# Mutating a minibinder against a Domibacillus DUF1797 protein

The target is a DUF1797 domain-containing protein from Domibacillus.

Target sequence: MSFDHIKEMLETLCYYKDVDIIHTFNKDEEPLLKVSCVKNTKTLQLAFIQNQTIEYYEDVEEAAFIIGEIIDQ

Starting binder sequence: NNSFKEYTKNVVKEGEEALKKGDLTKAEKMREVLKELIQLLLQMFNEEKDEEEEDKIFEAIVATLKALEKVMKFIKEAEQN

Computed backbone of the complex, before any changes:
Amino acid sequence: MSFDHIKEMLETLCYYKDVDIIHTFNKDEEPLLKVSCVKNTKTLQLAFIQNQTIEYYEDVEEAAFIIGEIIDQ
Amino acid sequence: NNSFKEYTKNVVKEGEEALKKGDLTKAEKMREVLKELIQLLLQMFNEEKDEEEEDKIFEAIVATLKALEKVMKFIKEAEQN
Repeated sequence: MSFDHIKEMLETLCYYKDVDIIHTFNKDEEPLLKVSCVKNTKTLQLAFIQNQTIEYYEDVEEAAFIIGEIIDQ
Repeated sequence: NNSFKEYTKNVVKEGEEALKKGDLTKAEKMREVLKELIQLLLQMFNEEKDEEEEDKIFEAIVATLKALEKVMKFIKEAEQN
């Protein structure tokens, strides 16, 4: 999955924030992280499944870069 | 093949027709159908490795989200009246 497709997905999550979309990114066909947009904000919530940690990003490009690096490794 | 595009188009059309008729019961049903379709399309987007096919799946996701937004707005306005 390319950086551009990751970025487009993240932008869509925050544009349609009232729909409450959660998207799961996989690595090697295993669920790695769940991404959602925090309601009434432009903040992305990245919930990492394996280590049960949550990170917040307000910059879509930064989040897309981090996700791209993680799912391609 | 684009069979998921045709299915998406038909579901979106059904949702829009419910709004056109002012059919609240159908709109509430279509809200749930559209939510399920979004999850299916998100799974397809995640699994697809061909960028051209990813673009097509993403277009279907956006079309479905637009329809769901309209349906949810209609339901919300009906609840306020």

All structures and binding effects here are computed predictions, not experimental measurements.

## Trial 1: Asparagine 46 to serine, lysine 66 to tryptophan

Do these two mutations make the binder hold the target better? No, predicted binding is worse, and the starting sequence remains the working design.

On binder helix 2, Asn46 hydrogen-bonds to the backbone of target Thr24. The shorter serine instead bonds to target His23 and rests against Phe25. On helix 3, tryptophan only grazes target Tyr16, where Lys66 made firm contact, and binder Phe58 loses target Met9 and Thr12. Either mutation could be responsible.

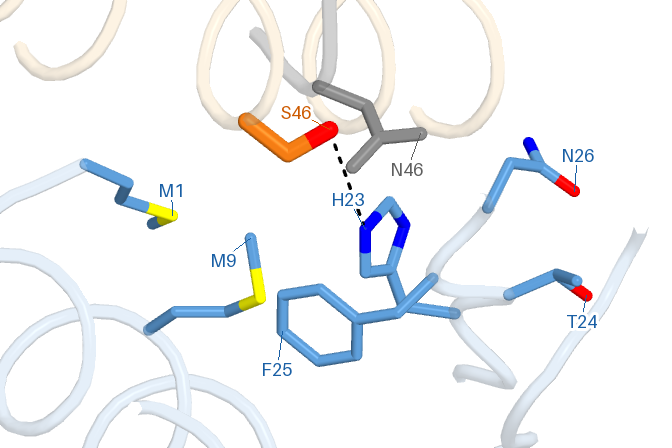
Asparagine 46 to serine, with the old side chain in gray, the new one in orange, and target residues including His23, Thr24 and Phe25 in blue. Only one of the repeated predictions is pictured each time, with dashes for its possible hydrogen bonds; the discussion ignores those that don't recur across predictions.

## Trial 2: Lysine 66 to methionine

What does lysine 66 to methionine do to affinity? It leaves predicted affinity about the same, so lysine stays.

Both side chains lie against target Tyr16, suggesting that this contact needs a flexible carbon chain more than a positive charge.

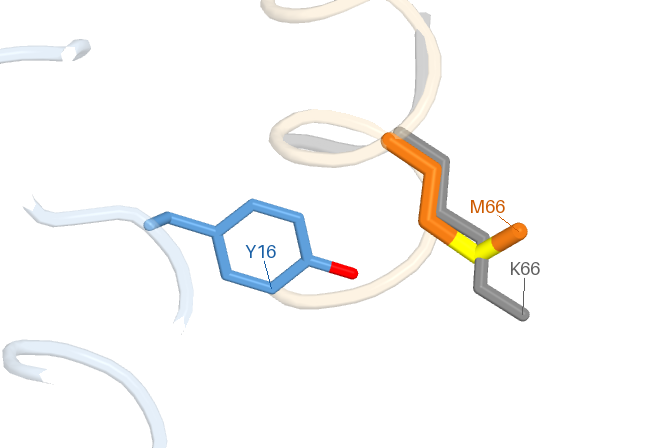
Lysine 66 to methionine, beside target Tyr16.

## Trial 3: Glutamate 69 to arginine

Is glutamate 69 to arginine one to keep or toss? Either would do, as modelled binding hardly moves. The working design retains glutamate.

On helix 3, Glu69 leans on target Tyr16. Arginine does too, adding a hydrogen bond to the backbone of target Tyr15 and a salt bridge to Asp18. These may only repay the cost of shedding water and immobilizing a long side chain.

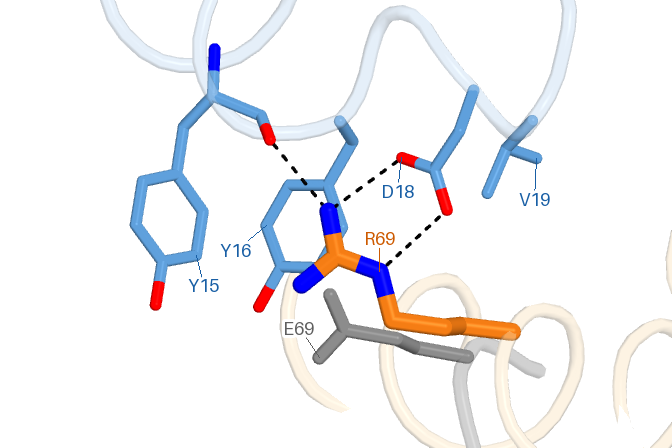
Glutamate 69 to arginine, with target Tyr15, Tyr16, Asp18 and Val19.

## Trial 4: Glutamate 51 to aspartate

How does glutamate 51 to aspartate change engagement with the target? It strengthens predicted engagement, and Asp51 enters the working design.

This helix 3 residue keeps its charge, shortens by one carbon and touches target His5 as before. Binder Glu54 loses its hydrogen bond to that histidine. The contacts do not explain the gain.

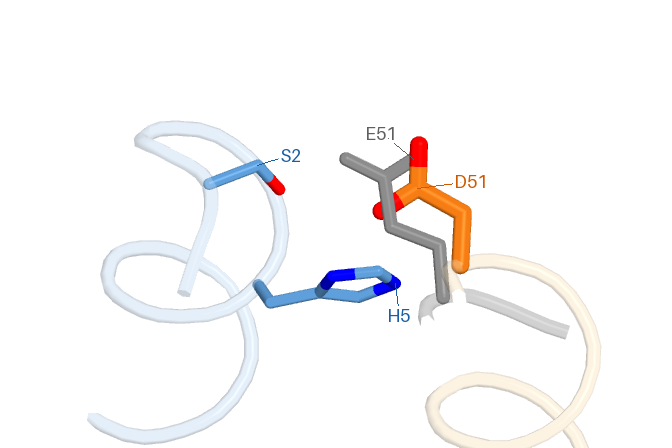
Glutamate 51 to aspartate, near target Ser2 and His5.

## Trial 5: Glutamine 39 to valine, glutamate 69 to methionine

Would ordering this pair give a better binder? No, it is predicted to be a worse one, and both mutations are dropped.

Gln39 on helix 2 brushes target Ile22, whereas valine makes no lasting contact. Methionine preserves the packing of Glu69 on target Tyr16. Binder Asn46 loses a hydrogen bond to target His23, which may outweigh gains elsewhere, including the restored bond from binder Glu54 to target His5.

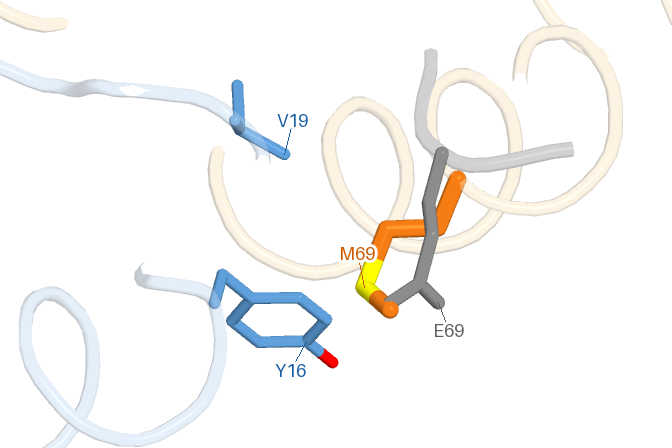
Glutamate 69 to methionine, with target Tyr16 and Val19.

## Trial 6: Leucine 42 to glutamine, leucine 65 to isoleucine

If adopted, would these mutations be worth keeping? Yes, computed binding improves, and both are carried forward.

Leu42 on helix 2 sits against target Met9 and His23. Glutamine gives up Met9 but stays against His23, and its amide hydrogen-bonds to that histidine and to the backbone of target Ile22. On helix 3, isoleucine adds target Val19 to the Tyr16 and Ile21 contacts of Leu65. Binder Glu69 also reaches Val19, while binder Phe58 loses target Met9. Both mutations plausibly help, but their effects are not separated.

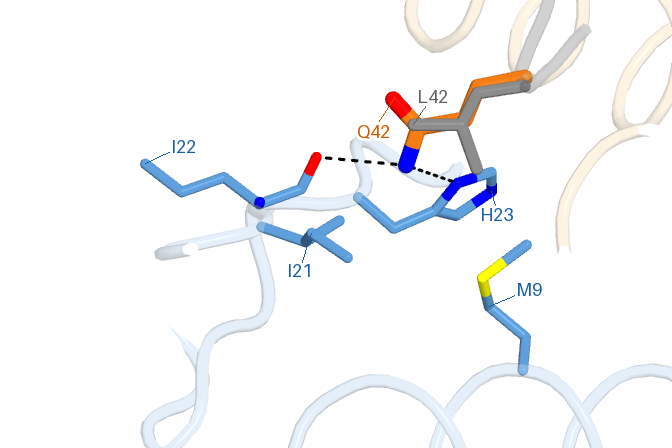
Leucine 42 to glutamine, among target Met9, Ile21, Ile22 and His23.

## Trial 7: Glutamate 69 to lysine

Does glutamate 69 to lysine improve binding? No, predicted binding stays about level, and glutamate remains.

Glu69 now rests on target Val19, and lysine covers both Val19 and Tyr16. As with arginine, reversing the charge here seems to matter little.

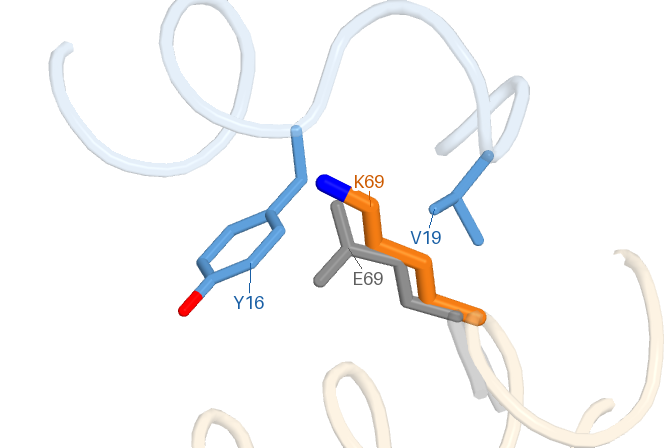
Glutamate 69 to lysine, beside target Tyr16 and Val19.

## Trial 8: Glutamine 42 to tyrosine, phenylalanine 45 to tryptophan, isoleucine 65 to alanine

What do these three mutations do to affinity? They lower predicted affinity sharply, and the set is rejected.

The binder can no longer be placed reliably on the target, so its new contacts are unknown. Tyrosine replaces the hydrogen-bonding amide of Gln42, tryptophan enlarges a helix 2 ring facing target Met1, His5 and Met9, and alanine removes most of Ile65's side chain. No single mutation can be blamed.

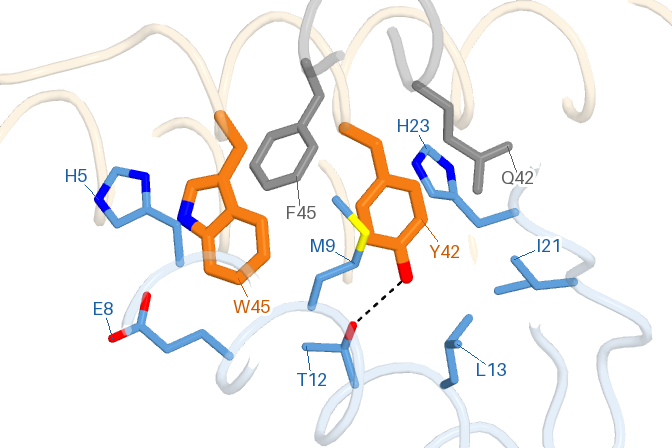
Glutamine 42 to tyrosine and phenylalanine 45 to tryptophan, with target residues including His5, Met9 and His23.

## Trial 9: Glutamate 54 to serine

Should glutamate 54 to serine be kept or tossed? Either, since computed binding is essentially unaffected. The working design is unchanged.

Both residues touch target His5 from helix 3, so glutamate's charge and length appear dispensable.

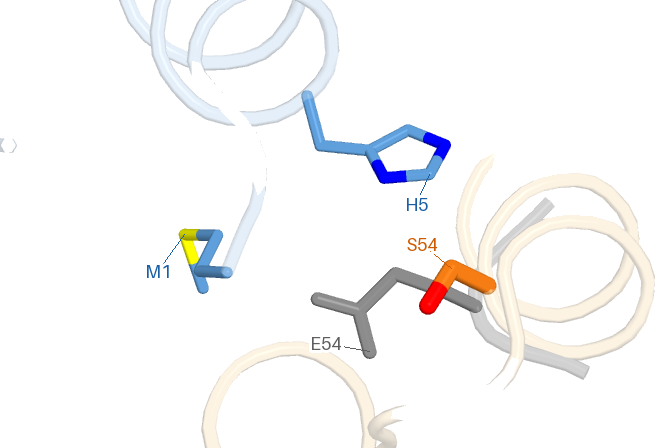
Glutamate 54 to serine, near target Met1 and His5.

## Trial 10: Isoleucine 65 to threonine

How does isoleucine 65 to threonine alter engagement? It greatly weakens modelled engagement, so isoleucine stays.

Ile65 covers target Tyr16, Val19 and Ile21. Threonine loses Val19, although binder Glu69 picks up target Tyr16. Threonine branches like isoleucine but is smaller and carries a hydroxyl, which probably suits this hydrophobic patch poorly.

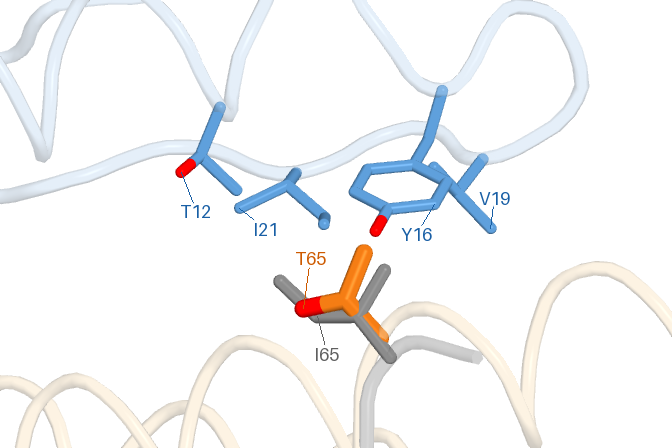
Isoleucine 65 to threonine, with target Thr12, Tyr16, Val19 and Ile21.

## Trial 11: Phenylalanine 45 to tryptophan, glutamate 54 to isoleucine, methionine 72 to leucine

Would this trio deliver a better binder than the working design? Yes, the prediction is a better binder, and all three mutations are kept.

Tryptophan retains the contacts of Phe45 with target Met1, His5 and Met9, and its larger ring extends to His23 and Phe25. Ile54 adds target Met1 to the existing His5 contact, and binder Phe58 regains target Met9. On helix 3, Leu72 only skims target Asp18 and Val19, where Met72 pressed on Val19. Broader nonpolar packing at 45 and 54 is the likely benefit, though no mutation is tested alone here.

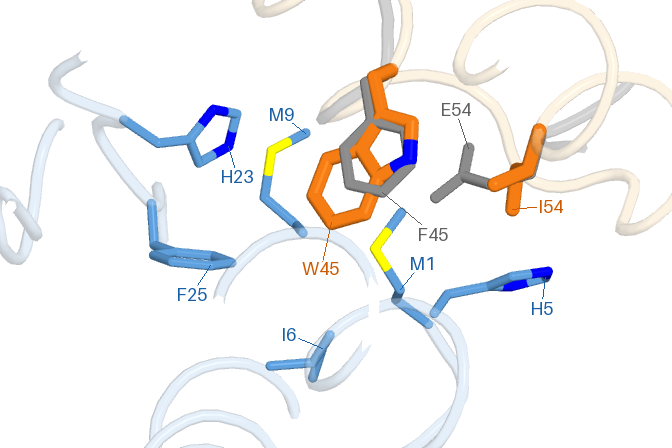
Phenylalanine 45 to tryptophan and glutamate 54 to isoleucine, with target residues including Met1, His5, Met9, His23 and Phe25.

## Trial 12: Glutamine 42 to leucine, glutamate 69 to leucine

Are these two leucines worth adopting? No, predicted binding declines, and neither is kept.

Leu42 recovers target Met9 but cannot form glutamine's hydrogen bonds to target Ile22 and His23, although binder Gln39 now bonds to the Ile22 backbone. Leu69 adds target Tyr16 to its Val19 contact, while binder Ile65 loses Val19. The missing amide is a plausible cause, but Leu69 may contribute.

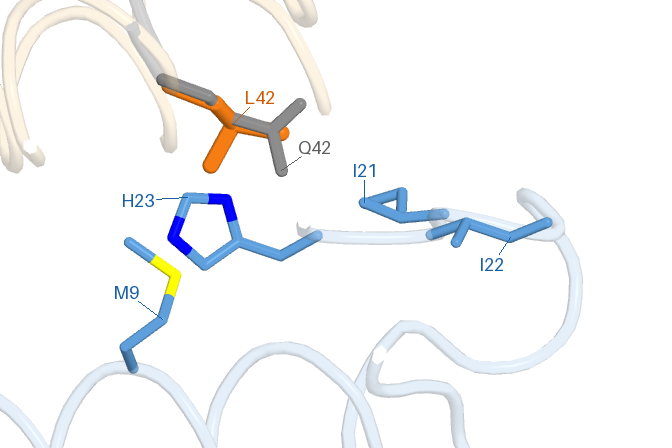
Glutamine 42 to leucine, with target Met9, Ile21, Ile22 and His23.

## Trial 13: Leucine 68 to isoleucine

Does leucine 68 to isoleucine tighten binding? No, computed binding is far worse, and leucine stays.

Both isomers contact target Val19 from helix 3, while binder Glu69 shifts from target Val19 to Tyr16. These contacts hardly explain so large a loss. Branching nearer the backbone may disturb the local fit.

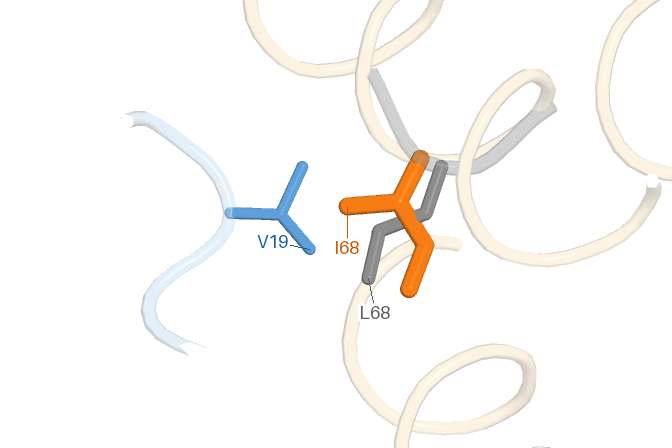
Leucine 68 to isoleucine, beside target Val19.

## Trial 14: Tryptophan 45 to proline, aspartate 55 to tryptophan, phenylalanine 58 to tryptophan

What happens to affinity with these three mutations? It is predicted to fall steeply, and all are discarded.

No dependable bound arrangement emerges. Proline removes the broad ring of Trp45 and may distort helix 2. On helix 3, bulky tryptophans replace Asp55, which hydrogen-bonds to target His5, and Phe58, which lies across target Glu8, Met9 and Thr12. Any of these could contribute.

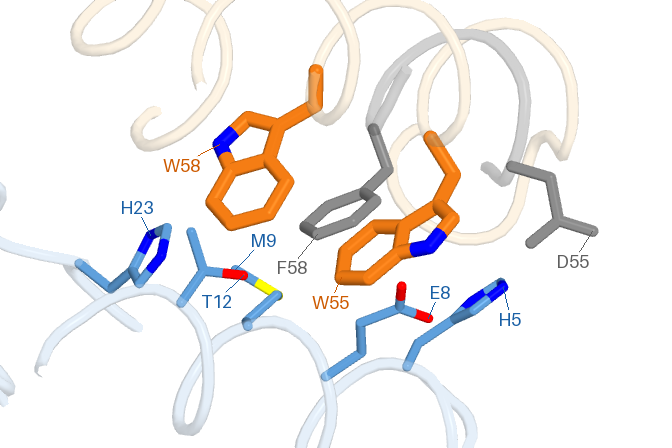
Phenylalanine 58 to tryptophan and aspartate 55 to tryptophan, with target residues including His5, Glu8, Met9 and Thr12.

## Trial 15: Alanine 67 to isoleucine

For binding, is alanine 67 to isoleucine a keep or a toss? Either, as the predicted effect is negligible. Alanine remains.

Neither side chain at this helix 3 position makes sustained contact with the target, which probably explains the indifference.

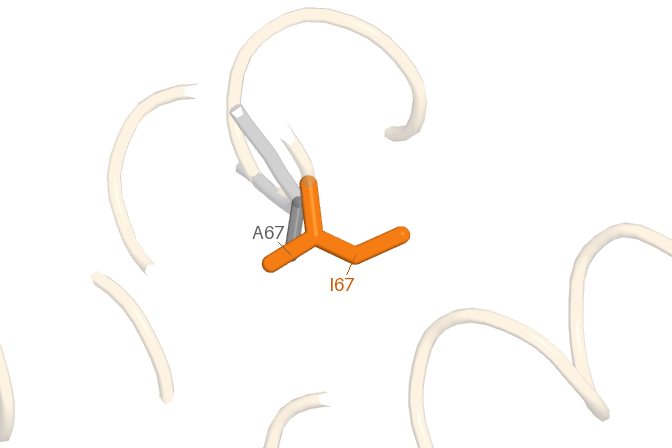
Alanine 67 to isoleucine, with no target residue near enough to show.

## Trial 16: Glutamine 42 to leucine, isoleucine 54 to tryptophan

How would this pair affect engagement? It weakens predicted engagement, and the working design stands.

Leu42 again trades two hydrogen bonds for contact with target Met9. Trp54 keeps target His5 but loses Met1, and binder Asp51 and Asp55 both lose their hold on His5, perhaps through crowding. A second setback involving Leu42 points toward glutamine's value without isolating it.

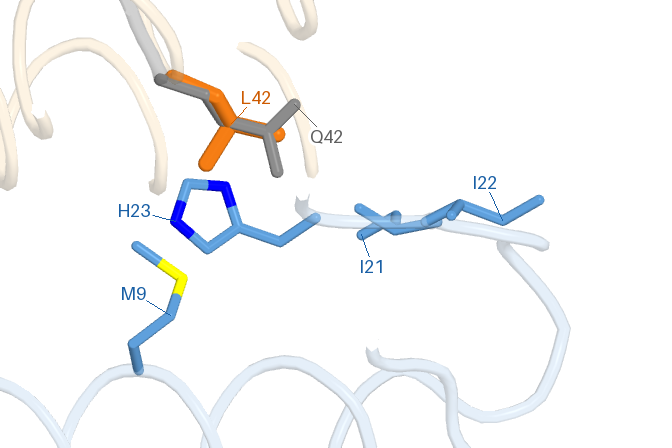
Glutamine 42 to leucine, near target Met9, Ile21, Ile22 and His23.

## Trial 17: Phenylalanine 58 to tyrosine

Would ordering phenylalanine 58 to tyrosine yield a better binder? No, an equivalent one is expected, so phenylalanine stays.

Tyrosine still touches target Glu8 but exchanges packing on Met9 and Thr12 for a hydrogen bond to Thr12. The polar gain and nonpolar loss seem to cancel.

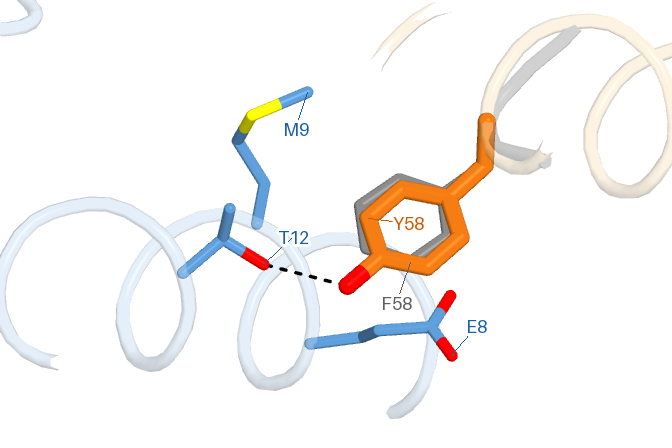
Phenylalanine 58 to tyrosine, with target Glu8, Met9 and Thr12.

## Trial 18: Phenylalanine 58 to tryptophan, isoleucine 65 to leucine, lysine 66 to leucine

Would these three mutations earn a place in the design? No, modelled binding declines, and they are left out.

Trp58 makes the same exchange of contacts as tyrosine. Leu65 still meets target Tyr16, Val19 and Ile21, and Leu66 still meets Tyr16, while binder Glu69 loses Val19. With so much preserved, the contacts offer no clear cause.

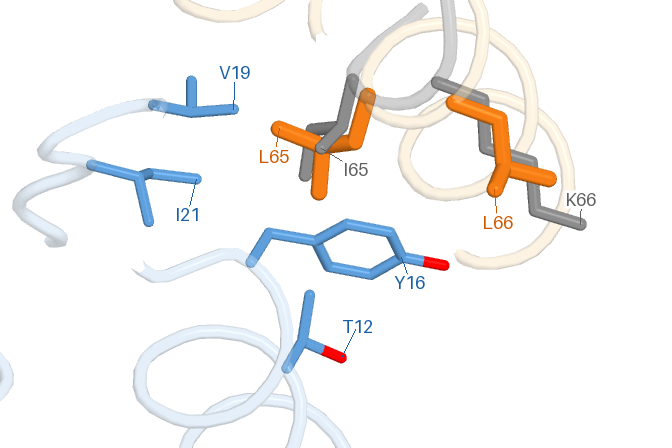
Isoleucine 65 to leucine and lysine 66 to leucine, with target Thr12, Tyr16, Val19 and Ile21.

## Trial 19: Tryptophan 45 to threonine

Does tryptophan 45 to threonine help the binder grip the target? No, predicted binding is much weaker, and tryptophan stays.

Trp45 spans target Met1, His5, Met9, His23 and Phe25, whereas threonine reaches only Met9. Binder Ile54 also loses target Met1. A small polar side chain apparently cannot bridge the target's helix and strand as the large ring does.

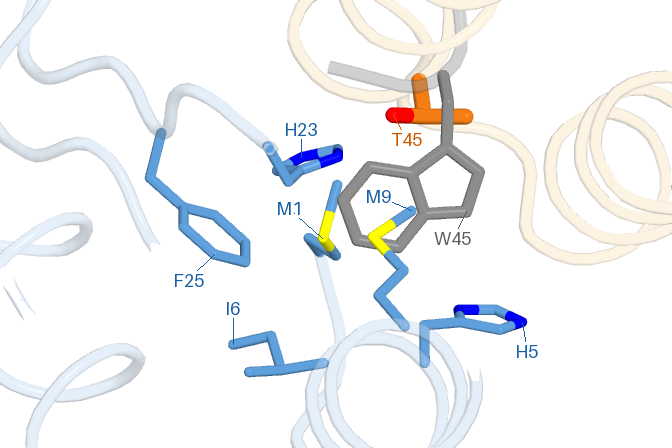
Tryptophan 45 to threonine, with target residues including Met1, His5, Met9, His23 and Phe25.

## The resulting design

The best design comes from trial 11 and is predicted to bind far better than the start, with a confidently modelled interface. It carries leucine 42 to glutamine, phenylalanine 45 to tryptophan, glutamate 51 to aspartate, glutamate 54 to isoleucine, leucine 65 to isoleucine and methionine 72 to leucine.

Final binder sequence: NNSFKEYTKNVVKEGEEALKKGDLTKAEKMREVLKELIQLLQQMWNEEKDDEEIDKIFEAIVATIKALEKVLKFIKEAEQN

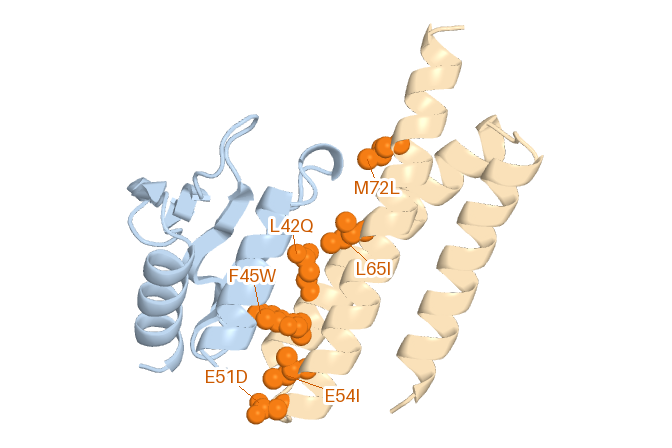
The final complex, with the target in pale blue, the binder in pale orange and the side chains that differ from the start as orange spheres.

## What this target wants from a binder

On binder helix 2, the predictions favor a large aromatic at 45, with tryptophan reaching from target Met1 and Met9 to His23 and Phe25. Beside it, they appear to favor the amides Gln42 and Asn46, which hydrogen-bond to the target strand from Ile22 to Thr24, though this evidence comes from combined mutations.

On helix 3, the favored design surrounds target His5 with Asp51, Ile54 and Asp55, of which only Asp51 shows a gain on its own. Phenylalanine or tyrosine serves at 58. The target patch of Tyr16, Val19 and Ile21 favors hydrophobic side chains of particular shape, with isoleucine at binder position 65 and leucine at 68.

The predictions argue most directly against threonine at 45 or 65 and isoleucine at 68. Combinations containing proline at 45 or alanine at 65 also fare very poorly. The single mutations tried at 54, 66, 67 and 69 change little, even when they add a salt bridge, so preserving the close nonpolar fit at 45, 65 and 68 comes first.